The starting design is an antibody Fv directed at a SPOR domain-containing protein from a Ktedonobacteraceae bacterium. Nothing here is measured: every structure and outcome is a computed prediction. Numbering runs sequentially along each chain.

Target: MKNTPEGRSHAKLPTIQQIRREHHLTSRVVAATANVEFRTEYLLEIGAFVDHADALKVLQALSTLTGEQYTLENVGGLCVATPNMKEEQHPRYS

Starting design: VH: EVQLQESGPSLVKPSQTLSLTCSVTGDSISNYAWSWIRKFPGNKLEYMGYINANGVTDYHPSLKSRISITRDTSKNQYYLQLNSVTTEDTATYYCARILDFYWGQGTSVTVSS VL: DIVLTQSPATLSVTPGDSVSLSCRASQSVGDLLHWYQQKSHESPRLLIKYANELHSGIPSRFSGSGSGTDFTLSINSVETEDFGMYFCQQFEADSHTFGGGTKLEIK

Predicted structure:
Amino acid sequence: MKNTPEGRSHAKLPTIQQIRREHHLTSRVVAATANVEFRTEYLLEIGAFVDHADALKVLQALSTLTGEQYTLENVGGLCVATPNMKEEQHPRYS
Amino acid sequence: EVQLQESGPSLVKPSQTLSLTCSVTGDSISNYAWSWIRKFPGNKLEYMGYINANGVTDYHPSLKSRISITRDTSKNQYYLQLNSVTTEDTATYYCARILDFYWGQGTSVTVSS
Amino acid sequence: DIVLTQSPATLSVTPGDSVSLSCRASQSVGDLLHWYQQKSHESPRLLIKYANELHSGIPSRFSGSGSGTDFTLSINSVETEDFGMYFCQQFEADSHTFGGGTKLEIK
């Protein structure tokens, strides 16, 4: 099916991977700017489960490096714990 | 506990398309990233590619022209298609969750006339 | 592409020996490196995750060290069930590769 209109609101949000590749940023630079471990940035990019605070650090770093505003609401493919959710209540890599 | 199981033909003729299924139980595939890996005769492992939680794929450059990884979240399955196979594609094929805590048992595929 | 070079290719030891296996990356992978054991006719078994974290259920005689480009898997007092192939794997966000393996065999 070509160019269906029903997918443009949620399914078309850019991912961290797409954003940083478009701006010629490495995952290492994003992680360093966010002051998170390299693995944390990597897990967020592949849609693995990441703590809310770390996700915000990475999105802030991405916003700083690109000059755009990226948030949990305008970046796709994230799997982020709510601040009050216990670790074992979300699917995650161990 | 999550489990992965490969299924598909054990014999494929050269120039045909190899199609494999990975059936996943114990977790939803829409929450993780999933890969295909193969082991050649001689024990060499090759990462083939993945499909991540948001449906984005990435493939090993040597396979990019002939590989496709797709999924069906309603069946909790993801798939490998490898076009135009040759005898060099003879291998054991594994599905595995990215970061590799869970691997399938593997399925042996021979490409032969 | 990041190339992982494992050495030695084969390591012949007697049970009870302690050994170290090397994995070198052609460029830094941070701590995104796993170690696997694979015995004949089996799926790979995760031993060490993120360079130095022992995976649940793996005996404490296994340990990992290193970061960046140079990584080591150590086995204190090799047991008979430890013989087999050992692989390192790196997983940067855009690509994954495996080392060529080290065969640990009985002397």
């Amino acid at each position: 099916m070509k160019n269906t209109p029903e997918g443009r609101s949620h399914a078309k949000l850019p991912t961290i991977q797409q954003i940083r590749r478009e701006h010629h940023l490495t995952s290492r630079v994003v992680a360093a700017t966010a002051n998170v471990e390299f693995r944390t940035e990597y897990l967020l990019e592949i849609g693995a489960f990441v703590d809310h605070a770390d996700a915000l650090k990475v999105l802030q770093a991405l916003s700083t490096l690109t000059g755009e505003q990226y948030t949990l609401e305008n970046v796709g493919g994230l799997c982020v714990a709510t601040p009050n959710m216990k670790e074992e209540q979300h699917p995650r890599y161990s | 506990e999550v489990q992965l199981q490969e299924s598909g033909p054990s014999l494929v003729k050269p120039s045909q398309t190899l199609s494999l299924t990975c059936s996943v139980t114990g977790d939803s595939i829409s929450n993780y990233a999933w890969s295909w890996i193969r082991k050649f005769p001689g024990n060499k492992l090759e990462y083939m590619g993945y499909i991540n939680a948001n449906g984005v794929t990435d493939y090993h450059p040597s396979l990019k022209s002939r590989i496709s990884i797709t999924r069906d979240t309603s069946k909790n399955q993801y798939y490998l298609q490898l076009n135009s196979v040759t005898t060099e594609d003879t291998a054991t094929y594994y599905c595995a969750r990215i970061l590799d805590f869970y691997w399938g048992q593997g399925t042996s595929v021979t490409v032969s006339s | 592409d990041i190339v992982l070079t494992q050495s030695p290719a084969t390591l012949s030891v007697t049970p009870g020996d302690s050994v170290s296996l090397s994995c070198r990356a052609s460029q830094s992978v941070g701590d995104l490196l796993h170690w696997y054991q694979q015995k004949s006719h089996e799926s790979p078994r995760l031993l060490i995750k993120y360079a130095n974290e022992l995976h649940s259920g793996i005996p404490s005689r296994f340990s990992g060290s290193g970061s960046g480009t140079d990584f080591t898997l150590s086995i204190n007092s090799v047991e008979t069930e430890d013989f087999g192939m050992y692989f390192c794997q790196q997983f940067e966000a855009d690509s994954h590769t495996f080392g060529g393996g080290t065969k640990l065999e009985i002397k």

The heavy chain rests on target I46 and Y42 in a helix, and on P91 and Y93 in a loop. The light chain covers target F38 and Y42 and supplies acidic side chains: light-chain D31 and E53 pair with target R39, and light-chain D94 with target R20 and R21. Each round makes substitutions in the best design so far, called the reference.

Q: Heavy-chain N54 grazes target G77, and light-chain K49, in the framework, hydrogen-bonds to the backbone of target S94. Is N54D/K49W predicted to bind more strongly, more weakly or the same?

A: More weakly. The variant has no reliable pose, so contacts cannot tell us which substitution is responsible.

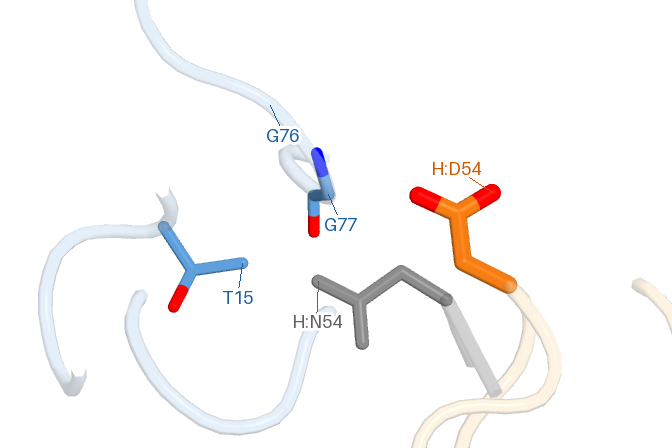
Heavy-chain N54D overlaid on the reference pose near target T15, G76 and G77, with the old side chain gray, the new one orange and target residues blue. Here and below, any dashes link polar atoms that lie close in one sampled model; the text follows the consensus of the predictions, so the two can differ.

Q: Heavy-chain Y32 in CDR-H1 lies against target P91 and Y93, while light-chain E92 in CDR-L3 brushes target S27 and R28. Does Y32P/E92K weaken predicted binding?

A: Yes, it does, and no dependable pose emerges. Losing an aromatic ring or placing lysine near an arginine could each be costly.

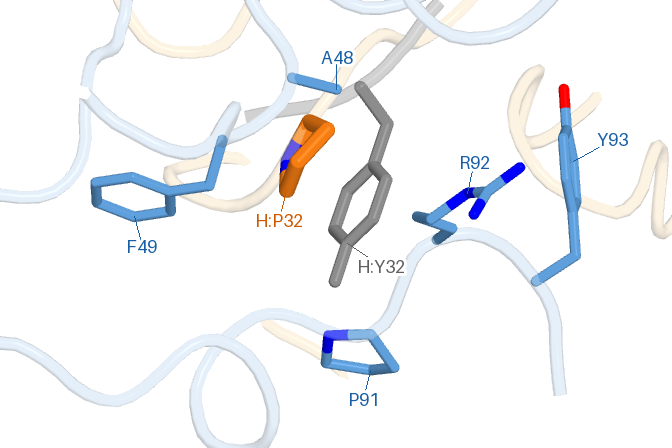
Heavy-chain Y32P with target A48, F49, P91, R92 and Y93.

Q: Light-chain D31 in CDR-L1 pairs with target R39 but sits near the like charge of target E37. Changed together with light-chain E92, as D31F/E92H, does it improve on the reference?

A: No, predicted binding takes a step backward. The pose is too uncertain to explain why, and the starting design remains the reference.

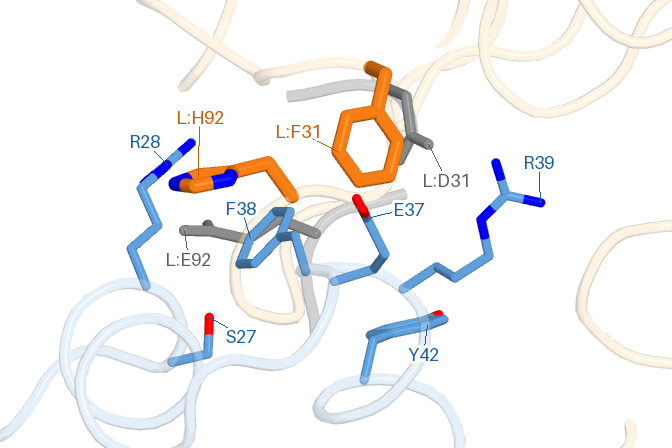
Light-chain D31F/E92H overlaid on the reference pose near target S27, R28, E37 and R39.

Q: Heavy-chain A33 in CDR-H1 touches target I46, and its backbone hydrogen-bonds to target Y93. Does A33V improve or worsen modelled binding?

A: It improves it greatly. Valine keeps both contacts, though heavy-chain N52 stops packing against target I46. The two extra methyl groups probably fill the space beside that hydrophobic residue better. A33V is carried forward.

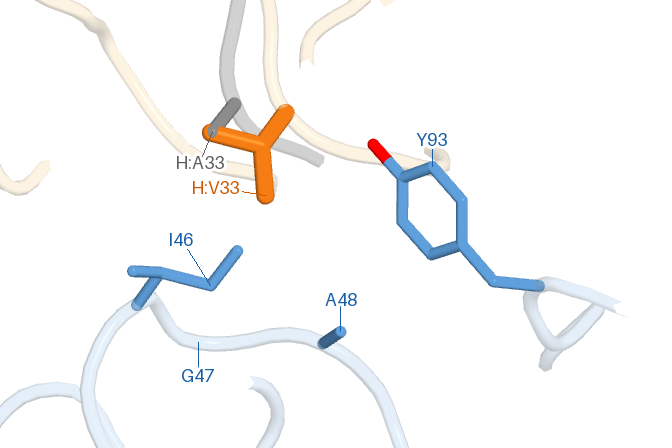
Heavy-chain A33V with target I46, G47, A48 and Y93.

Q: Heavy-chain Y50 in CDR-H2 hydrogen-bonds to target Q17 and leans on I46. Light-chain E53 in CDR-L2 forms a salt bridge with target R39. Is Y50T/E53Q a stronger binder, a weaker one or unchanged?

A: Much weaker, by prediction. Threonine makes no steady contact, glutamine only skims target R39, and heavy-chain D58 loses its salt bridge to target R21. Either substitution could account for the drop.

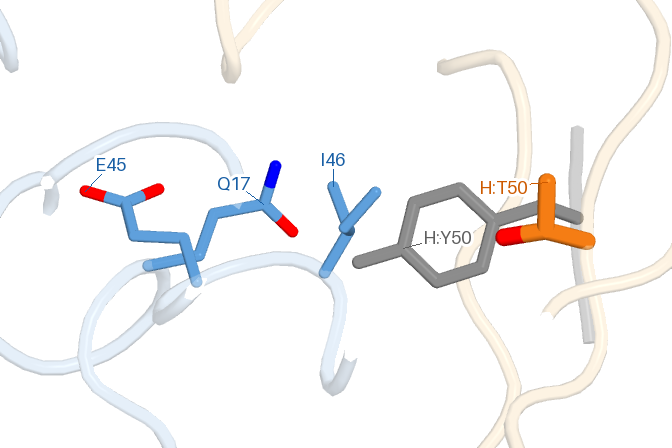
Heavy-chain Y50T with target Q17, E45 and I46.

Q: Heavy-chain I98 in CDR-H3 hydrogen-bonds to target Y93 through its backbone. Does I98N weaken binding?

A: Yes, it is predicted to. The backbone bond survives, while light-chain E92 stops packing against target R28. A polar amide may be a poor match for the nonpolar surroundings of target Y42 and I46.

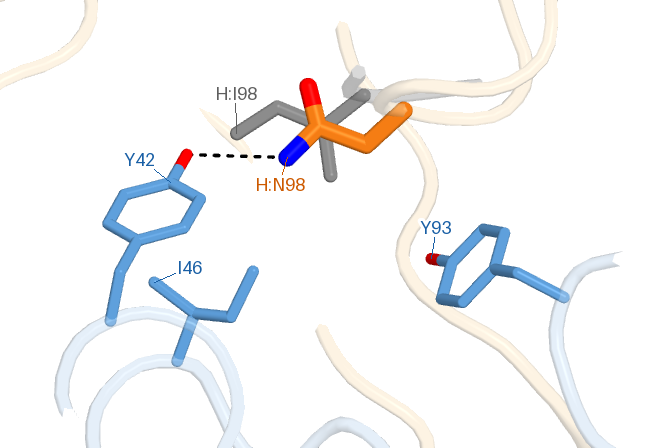
Heavy-chain I98N with target Y42, I46 and Y93.

Q: Light-chain D31 pairs with target R39, and light-chain F91 in CDR-L3 rests on target Y42. Is D31E/F91L an improvement over the reference?

A: No, it is a large step backward in computed binding. Glutamate pairs with target R28 instead and touches F38, while leucine still meets Y42. Heavy-chain Y50, N52 and D58 all lose polar contacts, suggesting that the whole Fv shifts. Neither substitution can be singled out.

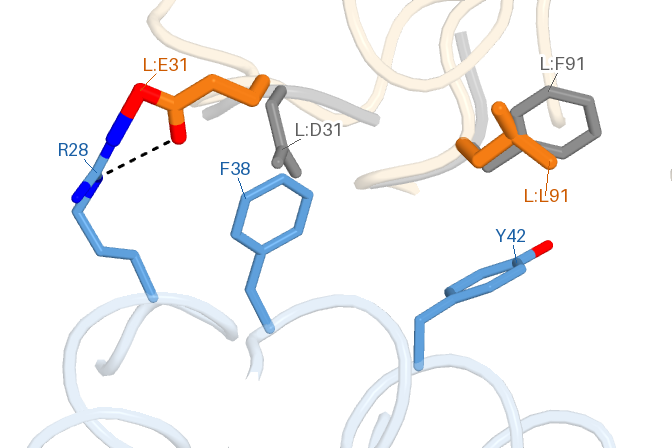
Light-chain D31E/F91L near target R28, F38 and Y42, with the reference overlaid on the new pose.

Q: Heavy-chain Y50 reaches both Q17 and I46 on the target. Does Y50I alone improve or worsen binding?

A: It sharply worsens the prediction. Isoleucine still touches target I46 but cannot hydrogen-bond to Q17, and light-chain H96 loses its packing against target Y42. Hydrophobic contact alone seems a poor replacement for tyrosine's long, hydroxyl-tipped ring.

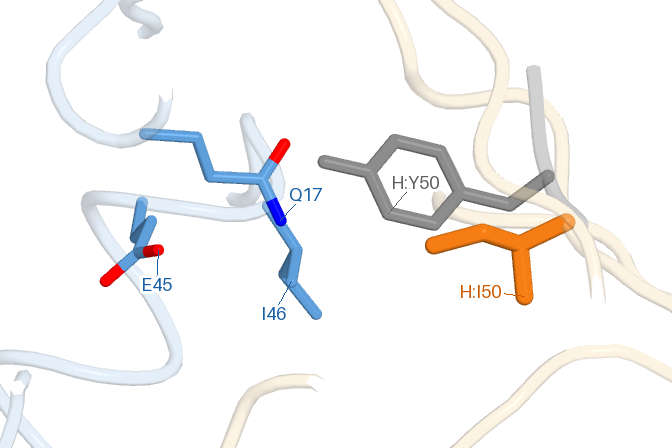
Heavy-chain Y50I with target Q17, E45 and I46.

Q: Heavy-chain I98F puts a ring on the residue whose backbone bonds to target Y93. Where does it fall: stronger, weaker or no change?

A: Weaker, as modelled. Phenylalanine keeps the bond and reaches target I46, but light-chain contacts with target S27, R28 and R39 are lost. The bulk may nudge the light chain out of place.

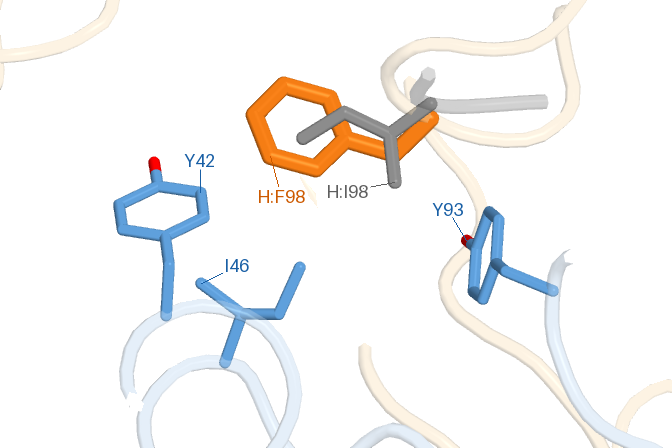
Heavy-chain I98F with target Y42, I46 and Y93.

Q: Light-chain Y50 in CDR-L2 lies against target R39. Does Y50Q weaken predicted binding?

A: Yes, severely. Glutamine touches target F38 instead, light-chain L32 leaves target R39, and heavy-chain I98 and L99 lose their hold on target Y93. A flat ring suits arginine well and likely steadies the neighboring contacts.

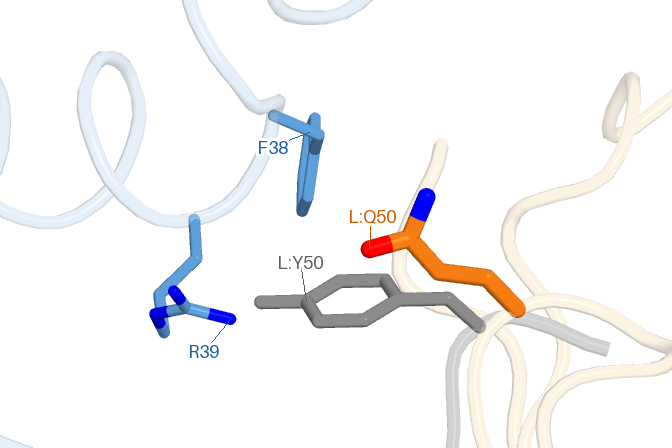
Light-chain Y50Q near target F38 and R39, with the reference overlaid on the new pose.

Q: Heavy-chain Y32 covers target P91, R92 and Y93, and heavy-chain Y50 spans target Q17 and I46. Does Y32F/Y50L improve on the reference?

A: No, it is expected to bind less well. Phenylalanine preserves the loop contacts, whereas leucine finds no steady partner. That points toward Y50L, in line with the earlier changes there, although Y32F is not tested alone.

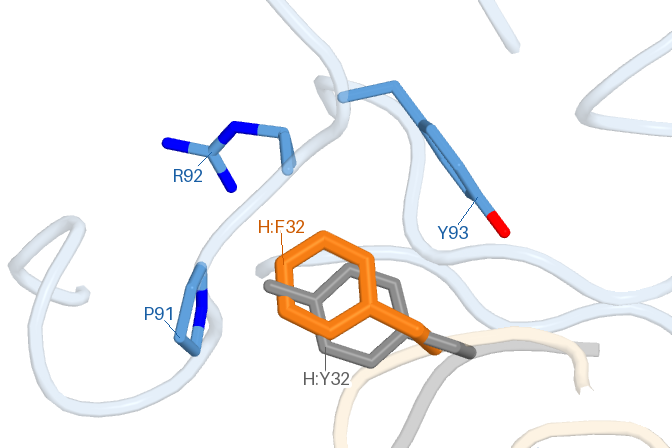
Heavy-chain Y32F with target P91, R92 and Y93.

Q: Heavy-chain N52 in CDR-H2 hydrogen-bonds to the backbone of target I46 and sits against G47. Does N52T improve or worsen predicted binding?

A: It worsens it greatly, leaving no trustworthy pose to inspect. Shorter, branched threonine may be unable to reach the backbone as asparagine's amide does.

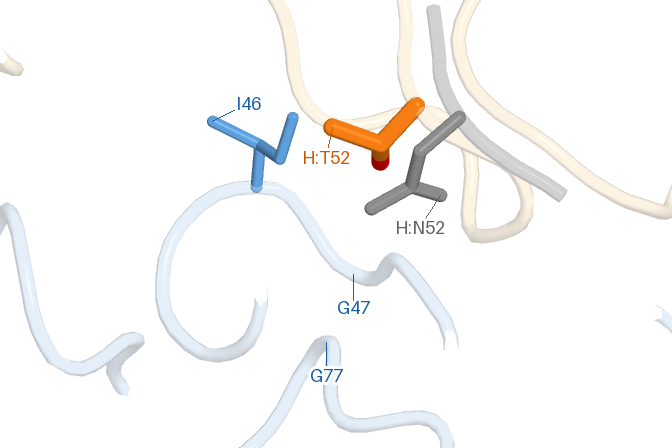
Heavy-chain N52T with target I46, G47 and G77.

Q: Also in CDR-H2, heavy-chain A53 just brushes target C79, and heavy-chain N54 hydrogen-bonds to the backbone of target L78. Is A53P/N54L stronger, weaker or unchanged?

A: It is a stronger predicted binder. Proline nestles against target A48, F49 and C79, and leucine against G77 and C79. Heavy-chain I98 trades its bond to target Y93 for contact with I46, while heavy-chain D58 and light-chain D31 lose their salt bridges. The added nonpolar packing apparently outweighs the losses, though the credit cannot be divided. Both substitutions join A33V in the reference.

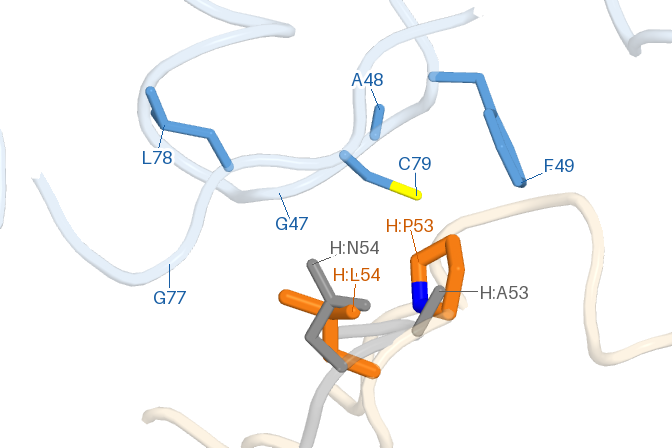
Heavy-chain A53P/N54L with target A48, F49, G77, L78 and C79.

Q: Heavy-chain I98 now rests against target I46. Does I98A weaken binding?

A: Yes, modelled binding falls a long way. Alanine loses target I46 and only grazes Y93, and light-chain S28 and L32 let go of target R28 and R39, respectively. Taken with asparagine and phenylalanine, this suggests that the site prefers a medium-sized hydrophobic side chain.

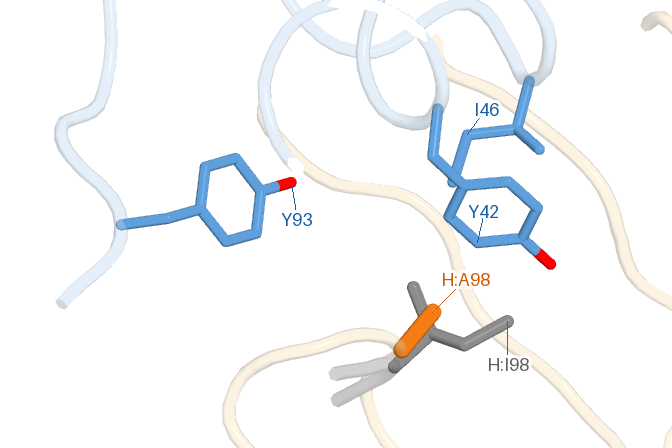
Heavy-chain I98A with target Y42, I46 and Y93.

Q: Heavy-chain L99 in CDR-H3 sits among target Y42, L43 and Y93. Is L99F an improvement over the reference?

A: No, it is predicted to be a major setback. The ring keeps those partners and adds target I46, yet light-chain S28 and L32 again lose target R28 and R39. It may act as a wedge where leucine already fits.

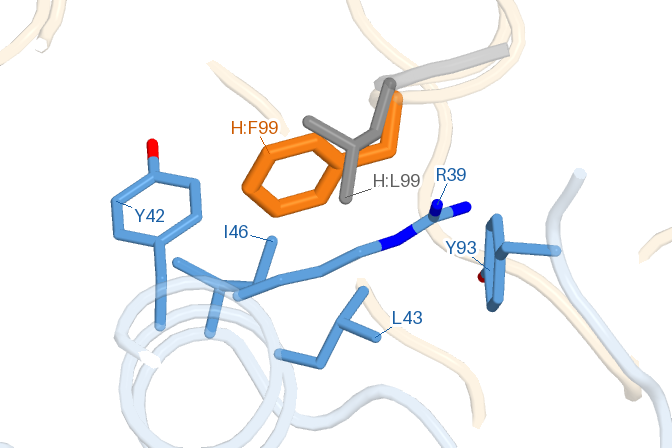
Heavy-chain L99F with target R39, Y42, L43, I46 and Y93.

The best design overall carries heavy-chain A33V/A53P/N54L with an unchanged light chain. Its modelled interface is confident, and it is predicted to bind far better than the start.

Final design: VH: EVQLQESGPSLVKPSQTLSLTCSVTGDSISNYVWSWIRKFPGNKLEYMGYINPLGVTDYHPSLKSRISITRDTSKNQYYLQLNSVTTEDTATYYCARILDFYWGQGTSVTVSS VL: DIVLTQSPATLSVTPGDSVSLSCRASQSVGDLLHWYQQKSHESPRLLIKYANELHSGIPSRFSGSGSGTDFTLSINSVETEDFGMYFCQQFEADSHTFGGGTKLEIK

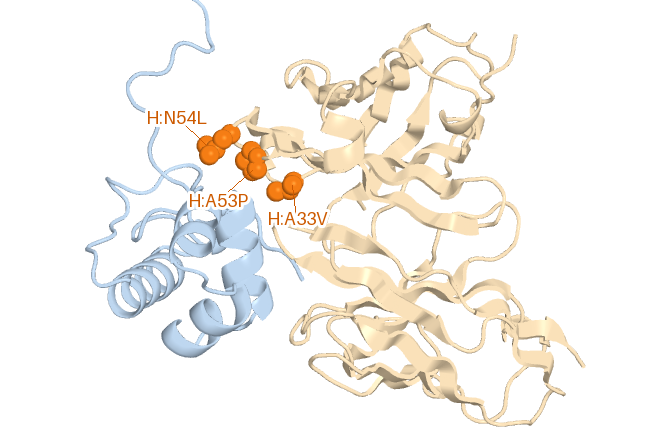
The final complex, with the target pale blue, the binder pale orange and the heavy-chain A33V/A53P/N54L side chains as orange spheres.

Against this target, the predictions favor closely fitted hydrophobic side chains around target Y42, I46 and Y93: valine at heavy-chain 33, isoleucine at 98 and leucine at 99. They also favor the nonpolar pair of heavy-chain P53 and L54 against the loops bearing target F49 and C79, with heavy-chain N52 bonding to the target backbone nearby.

Tyrosine is preferred at position 50 of both chains. Heavy-chain Y50 no longer bonds to target Q17 in the final design, so its ring may matter more than that bond. Around this core, acidic light-chain E53, E92 and D94 meet the target's arginines, though their individual contributions are untested.

The changes to avoid are replacing either tyrosine with a smaller side chain, shortening heavy-chain N52, making heavy-chain 98 tiny or polar, and putting phenylalanine at heavy-chain 98 or 99, where a contact gained locally comes with losses along the light chain.